# Antibody variants against 2'-deoxynucleoside 5'-phosphate N-hydrolase 1

Our target was 2'-deoxynucleoside 5'-phosphate N-hydrolase 1 from the Parcubacteria group.

Target sequence (its residues carry no prefix): MKKKLYIGCALTNIPVDKRKILLEMIVKIKKELSNHFEILEFLGVDDLGTDRPFSPREIYNFDIKECLMKTDYFLAICDYPALGLGYEIATAVEKRGIPVLALAHKDSKVSRCIVGIDHPNFHFMYYDSVEDIIEKTFKTLTN

Starting Fv (prefixes H: and L:, each chain numbered sequentially): VH: QVQLVQSGAEVKKPGASVKVSCKASGYTFTDHKIHWVRQAPGQGLEWMGYIDPKDGETKYNEKFRGKATMTSDTSASTAYMELSSLRSDDTAVYYCAREGEVSSAMDYWGQGTTVTVSS VL: DIVMTQSPSTLSASVGDRVTITCKASQDIFFSLAWYQQKPGKAPKLLISDADILESGVPSRFSGSGSGTEFTLTISSLQPDDFATYFCQQYKKWHITFGQGTKLEIK

Predicted complex (target, then binder):
């Protein structure tokens, strides 16, 4: 039975062209990792079978109750800052105590409060390609 | 305090039209969708549709498409629902209800407007 | 359209009883379900949102549970004020649907 992997990523408040590139990258990551993990990440209305925008409570229910509280591993893509992603990282590290890999593109600026998390199950690294993300995910979270 | 106050009861003949108003207060009118729900005598709740006052977007239960028209006046913080070509089976209580900001449940309801259609 | 089916249609109970009302959805709605109470001649009142979140001002004897396709509303110790009709409602999709209602009557 496959272990569960939740993928978190900030997608709001970024330029539309950057968001599209990031979404395409996440789709590729999900495809490559789905052979080894049950992926819990939901990208929008099509993934959840809804035809309307999610309410704040629905986002909380899906991201926290259905994903983060049920997952075995958390992969956080930290290329762009978001309060929601920070909340998810804190919940995974401090409340769940599960393995967390936080990755950011090598040119990204990430909050020092996140980079500096001192917990044995938390790892922060930079990446330079999707292939690098896949490799680091297997090496870090499956051991 | 959030309030939705609806217009008074209406008695109409078959073939007439009626326009029900729903005046909102105690919150920013354009931040919340307004739903319309009907309840025929002795029956359950039936969703008719909503309007989003922010941009005027409407969605209708197909049963009421062409029968009901939902509009809003943001300067008056008022939503409207008009029923055309009334028939006796349009006799019901009509409610407006606000969609919540945090939850999409209908958190505040108007008092209801009774529309009676009789010959 | 997502069909919401409540059971029972009518429930007779006495003050102090524990009562449970069930709502089934024709497809997965996750947590996107609300419960309403309606007394004769009055507008519905929201009791529970998102399957299990008690609305402010609602007595703690009310609780909701469930996810996916099966949901319950529970009143732990029935009070005289609780005799009313109860409706569930899904909001997973923009086309809103209600259950047919459960009338809770005094025995």
């Amino acid at each position: 039975m496959k272990k569960k992997l939740y993928i978190g990523c900030a997608l709001t408040n970024i330029p539309v062209d950057k968001r599209k590139i990031l979404l395409e990258m996440i789709v590729k990551i999900k495809k490559e990792l789905s052979n080894h993990f049950e992926i819990l990440e939901f990208l929008g209305v099509d993934d959840l079978g809804t035809d309307r925008p999610f309410s704040p409570r629905e986002i909380y229910n899906f991201d926290i109750k259905e994903c983060l509280m049920k997952t075995d591993y958390f992969l956080a893509i930290c290329d762009y800052p978001a309060l929601g992603l920070g909340y998810e990282i804190a919940t995974a590290v401090e409340k769940r105590g599960i393995p967390v890999l936080a990755l950011a593109h090598k040119d990204s600026k990430v909050s020092r409060c996140i980079v500096g998390i001192d917990h044995p199950n938390f790892h922060f690294m930079y990446y330079d390609s999707v292939e690098d993300i896949i490799e680091k995910t297997f090496k870090t979270l499956t051991n | 305090q959030v309030q939705l106050v609806q217009s008074g009861a209406e008695v109409k003949k078959p073939g007439a039209s009626v326009k029900v108003s729903c005046k909102a207060s105690g919150y920013t009118f354009t931040d919340h969708k307004i739903h319309w729900v009907r309840q025929a005598p002795g029956q359950g709740l039936e969703w008719m549709g909503y309007i989003d006052p922010k941009d005027g977007e409407t969605k209708y239960n197909e049963k009421f498409r062409g029968k009901a028209t939902m509009t809003s006046d943001t300067s008056a913080s008022t939503a409207y629902m008009e029923l055309s070509s009334l028939r006796s089976d349009d006799t019901a209580v009509y409610y407006c209800a606000r969609e919540g900001e945090v939850s999409s449940a209908m958190d505040y309801w108007g008092q209801g407007t009774t529309v009676t259609v009789s010959s | 359209d997502i069909v919401m089916t409540q059971s029972p249609s009518t429930l007779s109970a006495s003050v102090g009883d524990r009562v449970t009302i069930t709502c089934k959805a024709s497809q997965d709605i996750f947590f996107s379900l609300a419960w309403y109470q309606q007394k004769p001649g009055k507008a519905p009142k929201l009791l529970i949102s998102d399957a299990d979140i008690l609305e402010s001002g609602v007595p703690s004897r009310f609780s909701g549970s469930g996810s996916g396709t099966e949901f319950t509303l529970t009143i732990s110790s029935l009070q005289p004020d609780d005799f009313a009709t109860y409706f569930c409602q899904q909001y997973k999709k923009w086309h809103i649907t209600f259950g047919q209602g459960t009338k809770l009557e005094i025995k």

Nothing here was measured: every structure and every effect on binding was a computed prediction.

## 1. L:I53Y and L:Y91F

With L:I53Y and L:Y91F, the antibody was predicted to bind more avidly. In CDR-L2, L:Ile53 had only grazed Arg57 and Lys65, whereas the larger tyrosine rested against Arg57. In CDR-L3, L:Phe91 kept the backbone hydrogen bond to Arg52 and added packing against Glu58, although neighbouring L:Lys92 lost contact with Gly49. Either mutation could have supplied the gain, and this design became the parent.

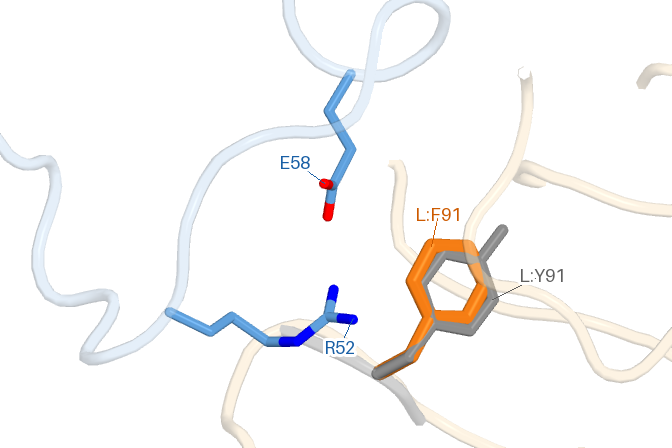
L:Y91F, with the old side chain gray, the new one orange, and the target's Arg52 and Glu58 blue. Each close-up shows one of several predicted models, with close polar atoms joined by dashes; the text goes by what most predictions agree on, which may be fewer bonds.

## 2. H:E99V and L:F30V

The computed outcome of H:E99V with L:F30V was a less stable complex. H:Glu99, in CDR-H3, had brushed Arg52, while valine found no lasting partner. In CDR-L1, L:Val30 still touched Phe62, as phenylalanine had. Losing an acid near arginine or shrinking a hydrophobic contact could each have hurt, and the parent stayed.

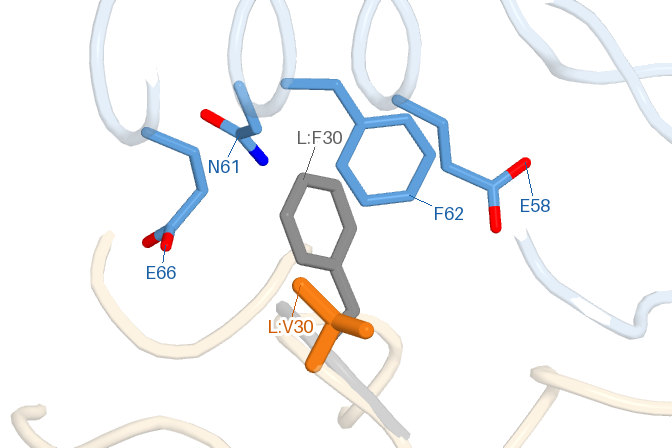
L:F30V beside the target's Glu58, Asn61, Phe62 and Glu66.

## 3. L:Y53Q and L:F91Q

When L:Y53Q and L:F91Q were applied, modelled binding weakened sharply. The parent's rings had lain against Arg57 and Glu58, respectively, but the glutamine design could not be placed reliably on the target. Flexible, polar side chains were perhaps poor substitutes for flat aromatic surfaces at one or both sites.

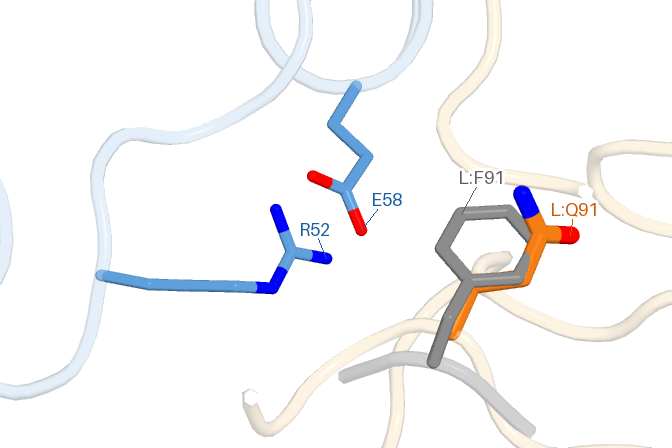
L:F91Q with the target's Arg52 and Glu58.

## 4. L:F91W and L:K92Q

L:F91W and L:K92Q made the antibody, by prediction, a far looser binder than the parent. These CDR-L3 positions had made backbone hydrogen bonds to Arg52 and Thr50, and no dependable structure emerged after the change. Tryptophan may have been too bulky beside Glu58, but we could not separate its effect from the glutamine's.

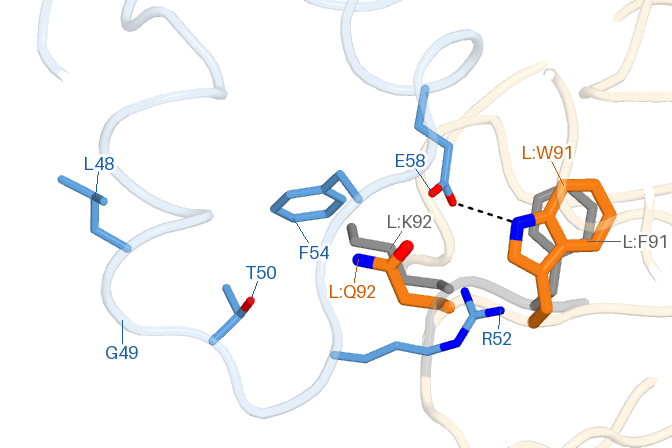
L:F91W and L:K92Q near the target's Thr50, Arg52, Phe54 and Glu58.

## 5. L:W94R

In predicted binding, the L:W94R design was about unchanged. At this CDR-L3 position, arginine preserved the backbone hydrogen bond and packing with Asp51, gave up tryptophan's side-chain hydrogen bond, and also leaned on Arg52. The trade apparently came out even, and the parent kept its tryptophan.

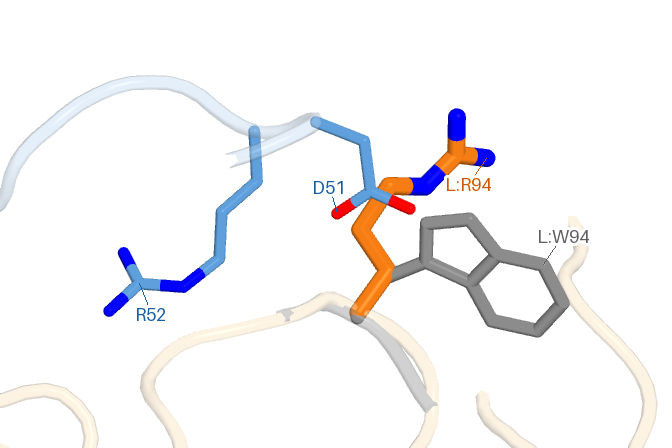
L:W94R next to the target's Asp51 and Arg52.

## 6. L:S32K

Following L:S32K, computed affinity fell far below the parent's. L:Ser32, in CDR-L1, had formed a hydrogen bond with Glu58. You might expect lysine to suit an acidic partner, yet this design had no convincing bound arrangement. The site probably had room only for a short side chain.

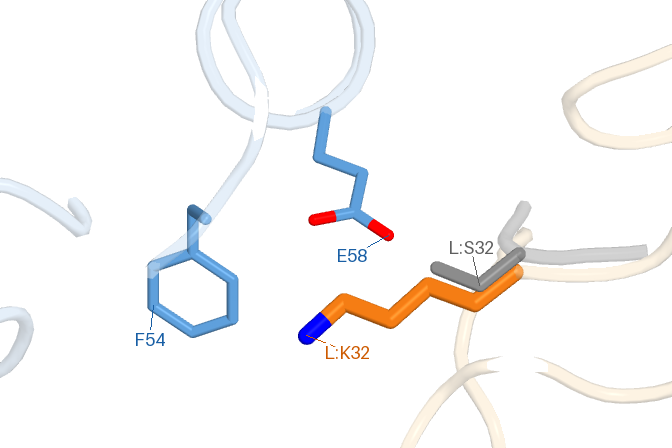
L:S32K with the target's Phe54 and Glu58.

## 7. L:D50Y

With L:D50Y, the antibody was expected to bind much less avidly. L:Asp50, in CDR-L2, had sat against Arg57. Tyrosine added bulk and removed a negative charge beside that positive residue. Either might explain the loss, though the complex was too uncertain to show new contacts.

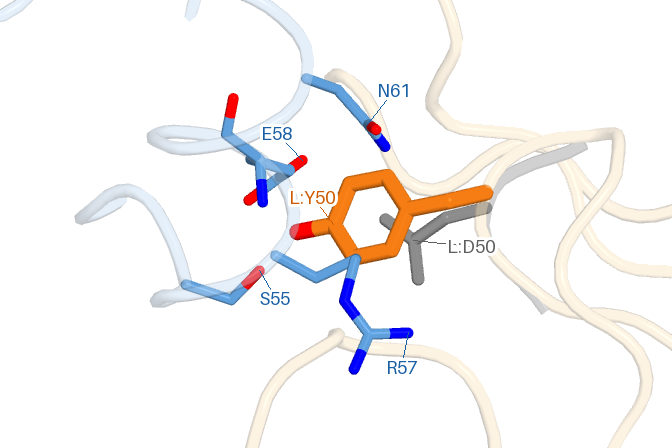
L:D50Y laid onto the parent's pose, near the target's Ser55, Arg57, Glu58 and Asn61.

## 8. L:F31W and L:S32K

Together, L:F31W and L:S32K greatly destabilized the modelled complex. In CDR-L1, L:Phe31 had contacted Asn61 and Glu66 while L:Ser32 bonded to Glu58; their replacements could not be located with confidence. Since the lysine alone had been very damaging, this told us little about the tryptophan.

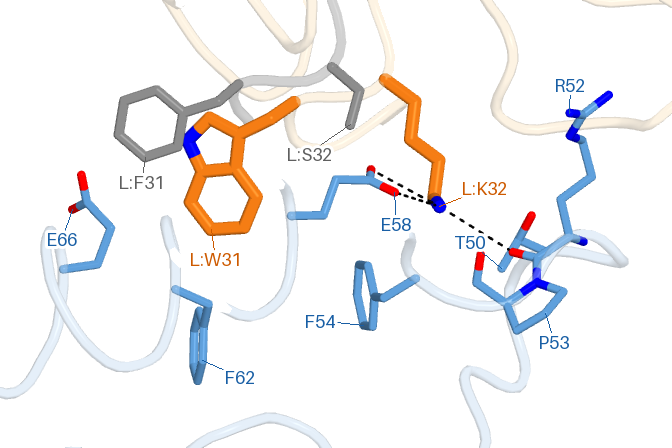
L:F31W and L:S32K among target residues including Phe54, Glu58, Phe62 and Glu66.

## 9. L:K92F

When L:K92F was applied, the predicted hold on the target strengthened. Phenylalanine retained lysine's packing and backbone hydrogen bond with Thr50, and reached Gly49 and Phe54 as well. A hydrophobic ring plausibly covered this target loop better than a flexible, charged chain. This design became the new parent.

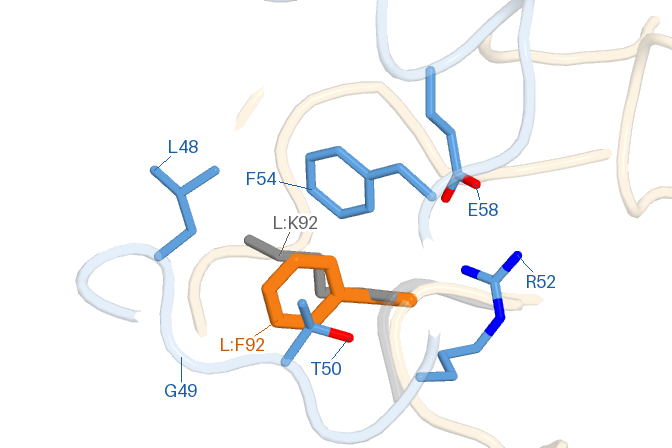
L:K92F beside target residues including Gly49, Thr50 and Phe54.

## 10. L:K93S

L:K93S was predicted to make the antibody neither appreciably tighter nor looser than the parent. In CDR-L3, lysine had rested on Asp51, and serine formed a hydrogen bond to it instead. One interaction seemed to compensate for the other, and the mutation was not carried forward.

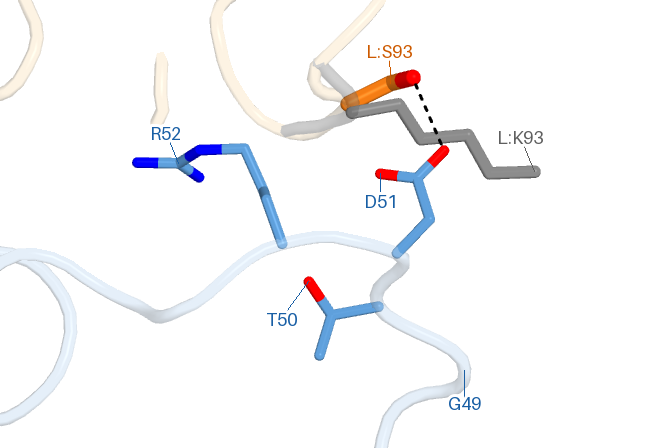
L:K93S along the target's Gly49, Thr50, Asp51 and Arg52.

## 11. L:D50N

In terms of computed binding, the L:D50N design was impaired. Asparagine lay against Arg57 just as aspartate had, so the contacts alone offered no explanation. Notice, though, that the two are nearly the same size, which pointed to the missing negative charge as the likely cause.

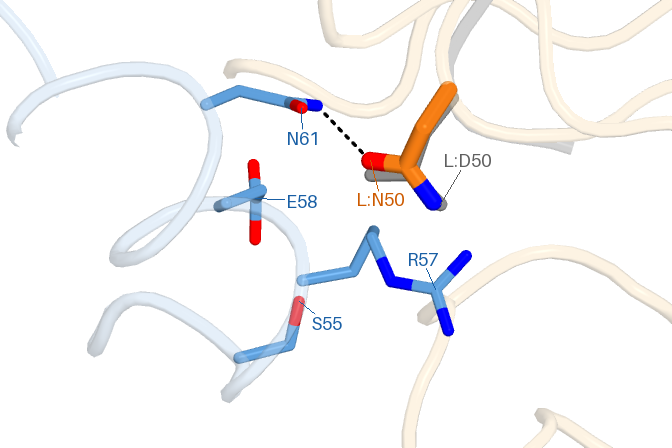
L:D50N with the target's Ser55, Arg57, Glu58 and Asn61.

## 12. L:F30Y and L:F91Y

Predicted affinity decreased from the parent's following L:F30Y and L:F91Y. Each mutation added a hydroxyl to a ring. L:Tyr30 touched Leu48 as well as Phe62, while L:Tyr91 kept its backbone bond to Arg52 but came away from Glu58. Elsewhere, L:Asp50 gained a salt bridge with Arg57, H:Ser104 lost its hydrogen bond to Arg52, and L:Phe31 parted from Lys65. As in design 1, the result fitted a preference for L:Phe91 without isolating it.

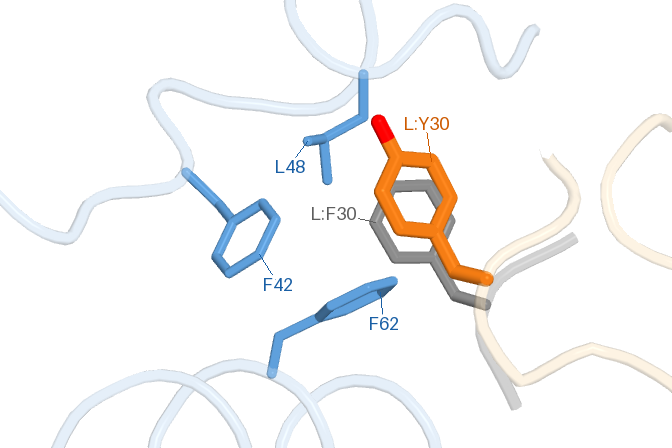
L:F30Y near the target's Phe42, Leu48 and Phe62.

## 13. L:D50R

With L:D50R, the antibody was computed to bind far less avidly. The aspartate beside Arg57 gave way to a long, positive side chain, and no trustworthy binding geometry resulted. Repulsion and crowding were both plausible, in line with the tyrosine and asparagine results.

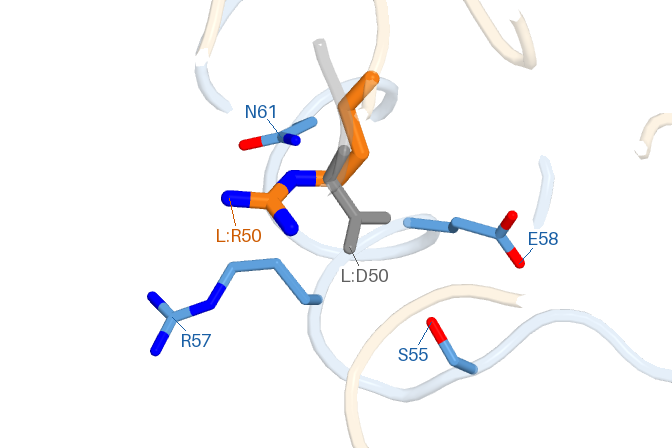
L:D50R beside the target's Ser55, Arg57, Glu58 and Asn61.

## 14. H:V102Y

The modelled outcome of H:V102Y was a complex of much the same stability. This CDR-H3 position kept its backbone hydrogen bonds to Ser55 and Arg57, while its packing moved from Arg57 to Pro56. L:Phe30 also picked up Glu66. Reliance on the backbone may explain why the larger side chain was tolerated. The parent retained valine.

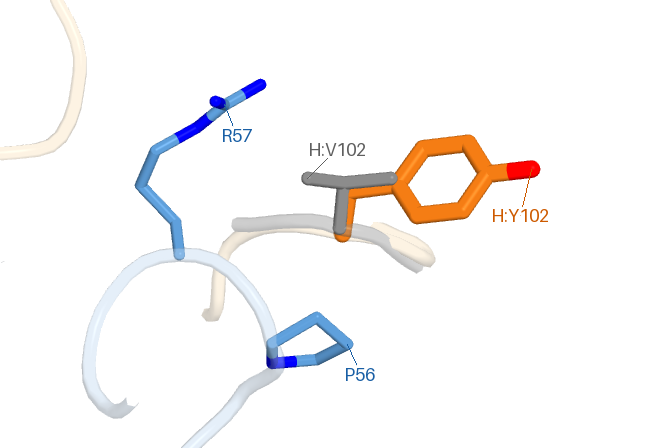
H:V102Y with the target's Pro56 and Arg57.

## 15. H:V102T and L:D50S

When H:V102T and L:D50S were applied, binding was predicted to weaken greatly. H:Thr102 held the backbone bond to Arg57 but lost valine's packing there and the bond to Ser55. L:Ser50 still touched Arg57, now without a charge. Meanwhile, H:Glu99 gained a salt bridge with Arg52, and L:Phe31 lost Lys65. Removing the aspartate probably hurt again, and threonine may have added to the cost.

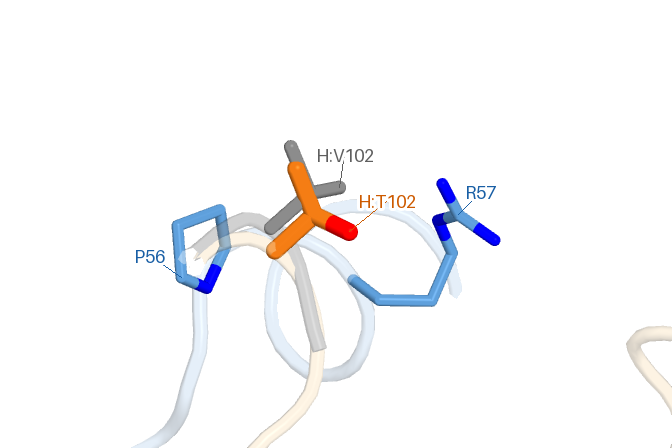
H:V102T next to the target's Pro56 and Arg57.

## 16. L:F31M

L:F31M made the antibody a tighter predicted binder than the parent. Phenylalanine had lain across Asn61, Lys65 and Glu66 on a target helix, and methionine kept only Asn61 and Lys65. The contacts therefore did not explain the gain, although a flexible side chain may have fitted the helix more comfortably. The mutation was kept.

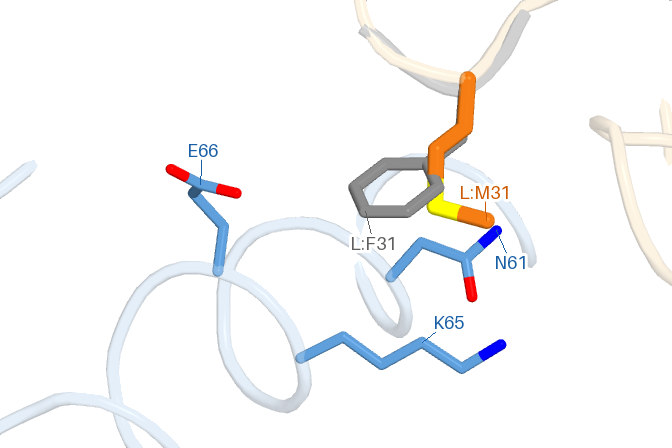
L:F31M against the target's Asn61, Lys65 and Glu66.

## The overall picture

Design 16 was the best of the series, combining L:F31M, L:I53Y, L:Y91F and L:K92F. Its predicted binding was far better than the starting design's, and its interface was modelled with confidence.

Final sequence: VH: QVQLVQSGAEVKKPGASVKVSCKASGYTFTDHKIHWVRQAPGQGLEWMGYIDPKDGETKYNEKFRGKATMTSDTSASTAYMELSSLRSDDTAVYYCAREGEVSSAMDYWGQGTTVTVSS VL: DIVMTQSPSTLSASVGDRVTITCKASQDIFMSLAWYQQKPGKAPKLLISDADYLESGVPSRFSGSGSGTEFTLTISSLQPDDFATYFCQQFFKWHITFGQGTKLEIK

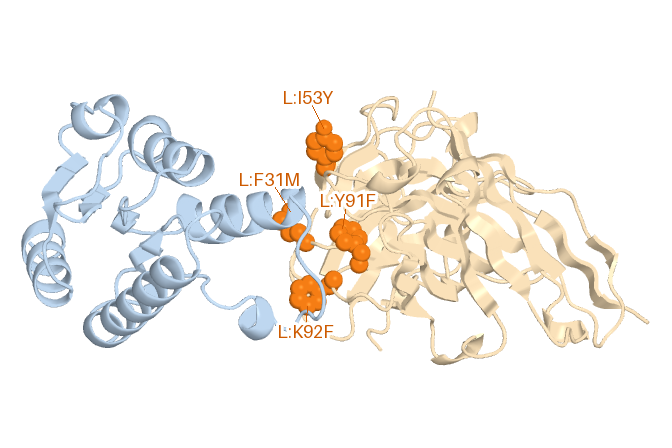
The whole final complex, with the target pale blue, the binder pale orange, and side chains that differ from the start as orange spheres.

So what did this target want? Along its helix, the predictions favored an acid, L:Asp50, beside Arg57 and a small hydrogen-bonding residue, L:Ser32, at Glu58. They preferred flexible, hydrophobic L:Met31 over phenylalanine against Asn61 and Lys65, where L:Asp52, never varied, also supplied a salt bridge.

They favored aromatic L:Phe92 over the target loop at Gly49, Thr50 and Phe54. The rings of L:Phe30, L:Tyr53 and L:Phe91 also belonged to the better designs, though that evidence came only from paired mutations. H:Val102 and L:Trp94 contributed backbone hydrogen bonds and tolerated replacements that preserved them, while L:Lys93 accepted serine.

The clearest things to avoid, by these predictions, were replacing L:Asp50 and putting lysine in place of L:Ser32. The paired mutations that put glutamine or tryptophan in place of L:Phe91 also fared very poorly.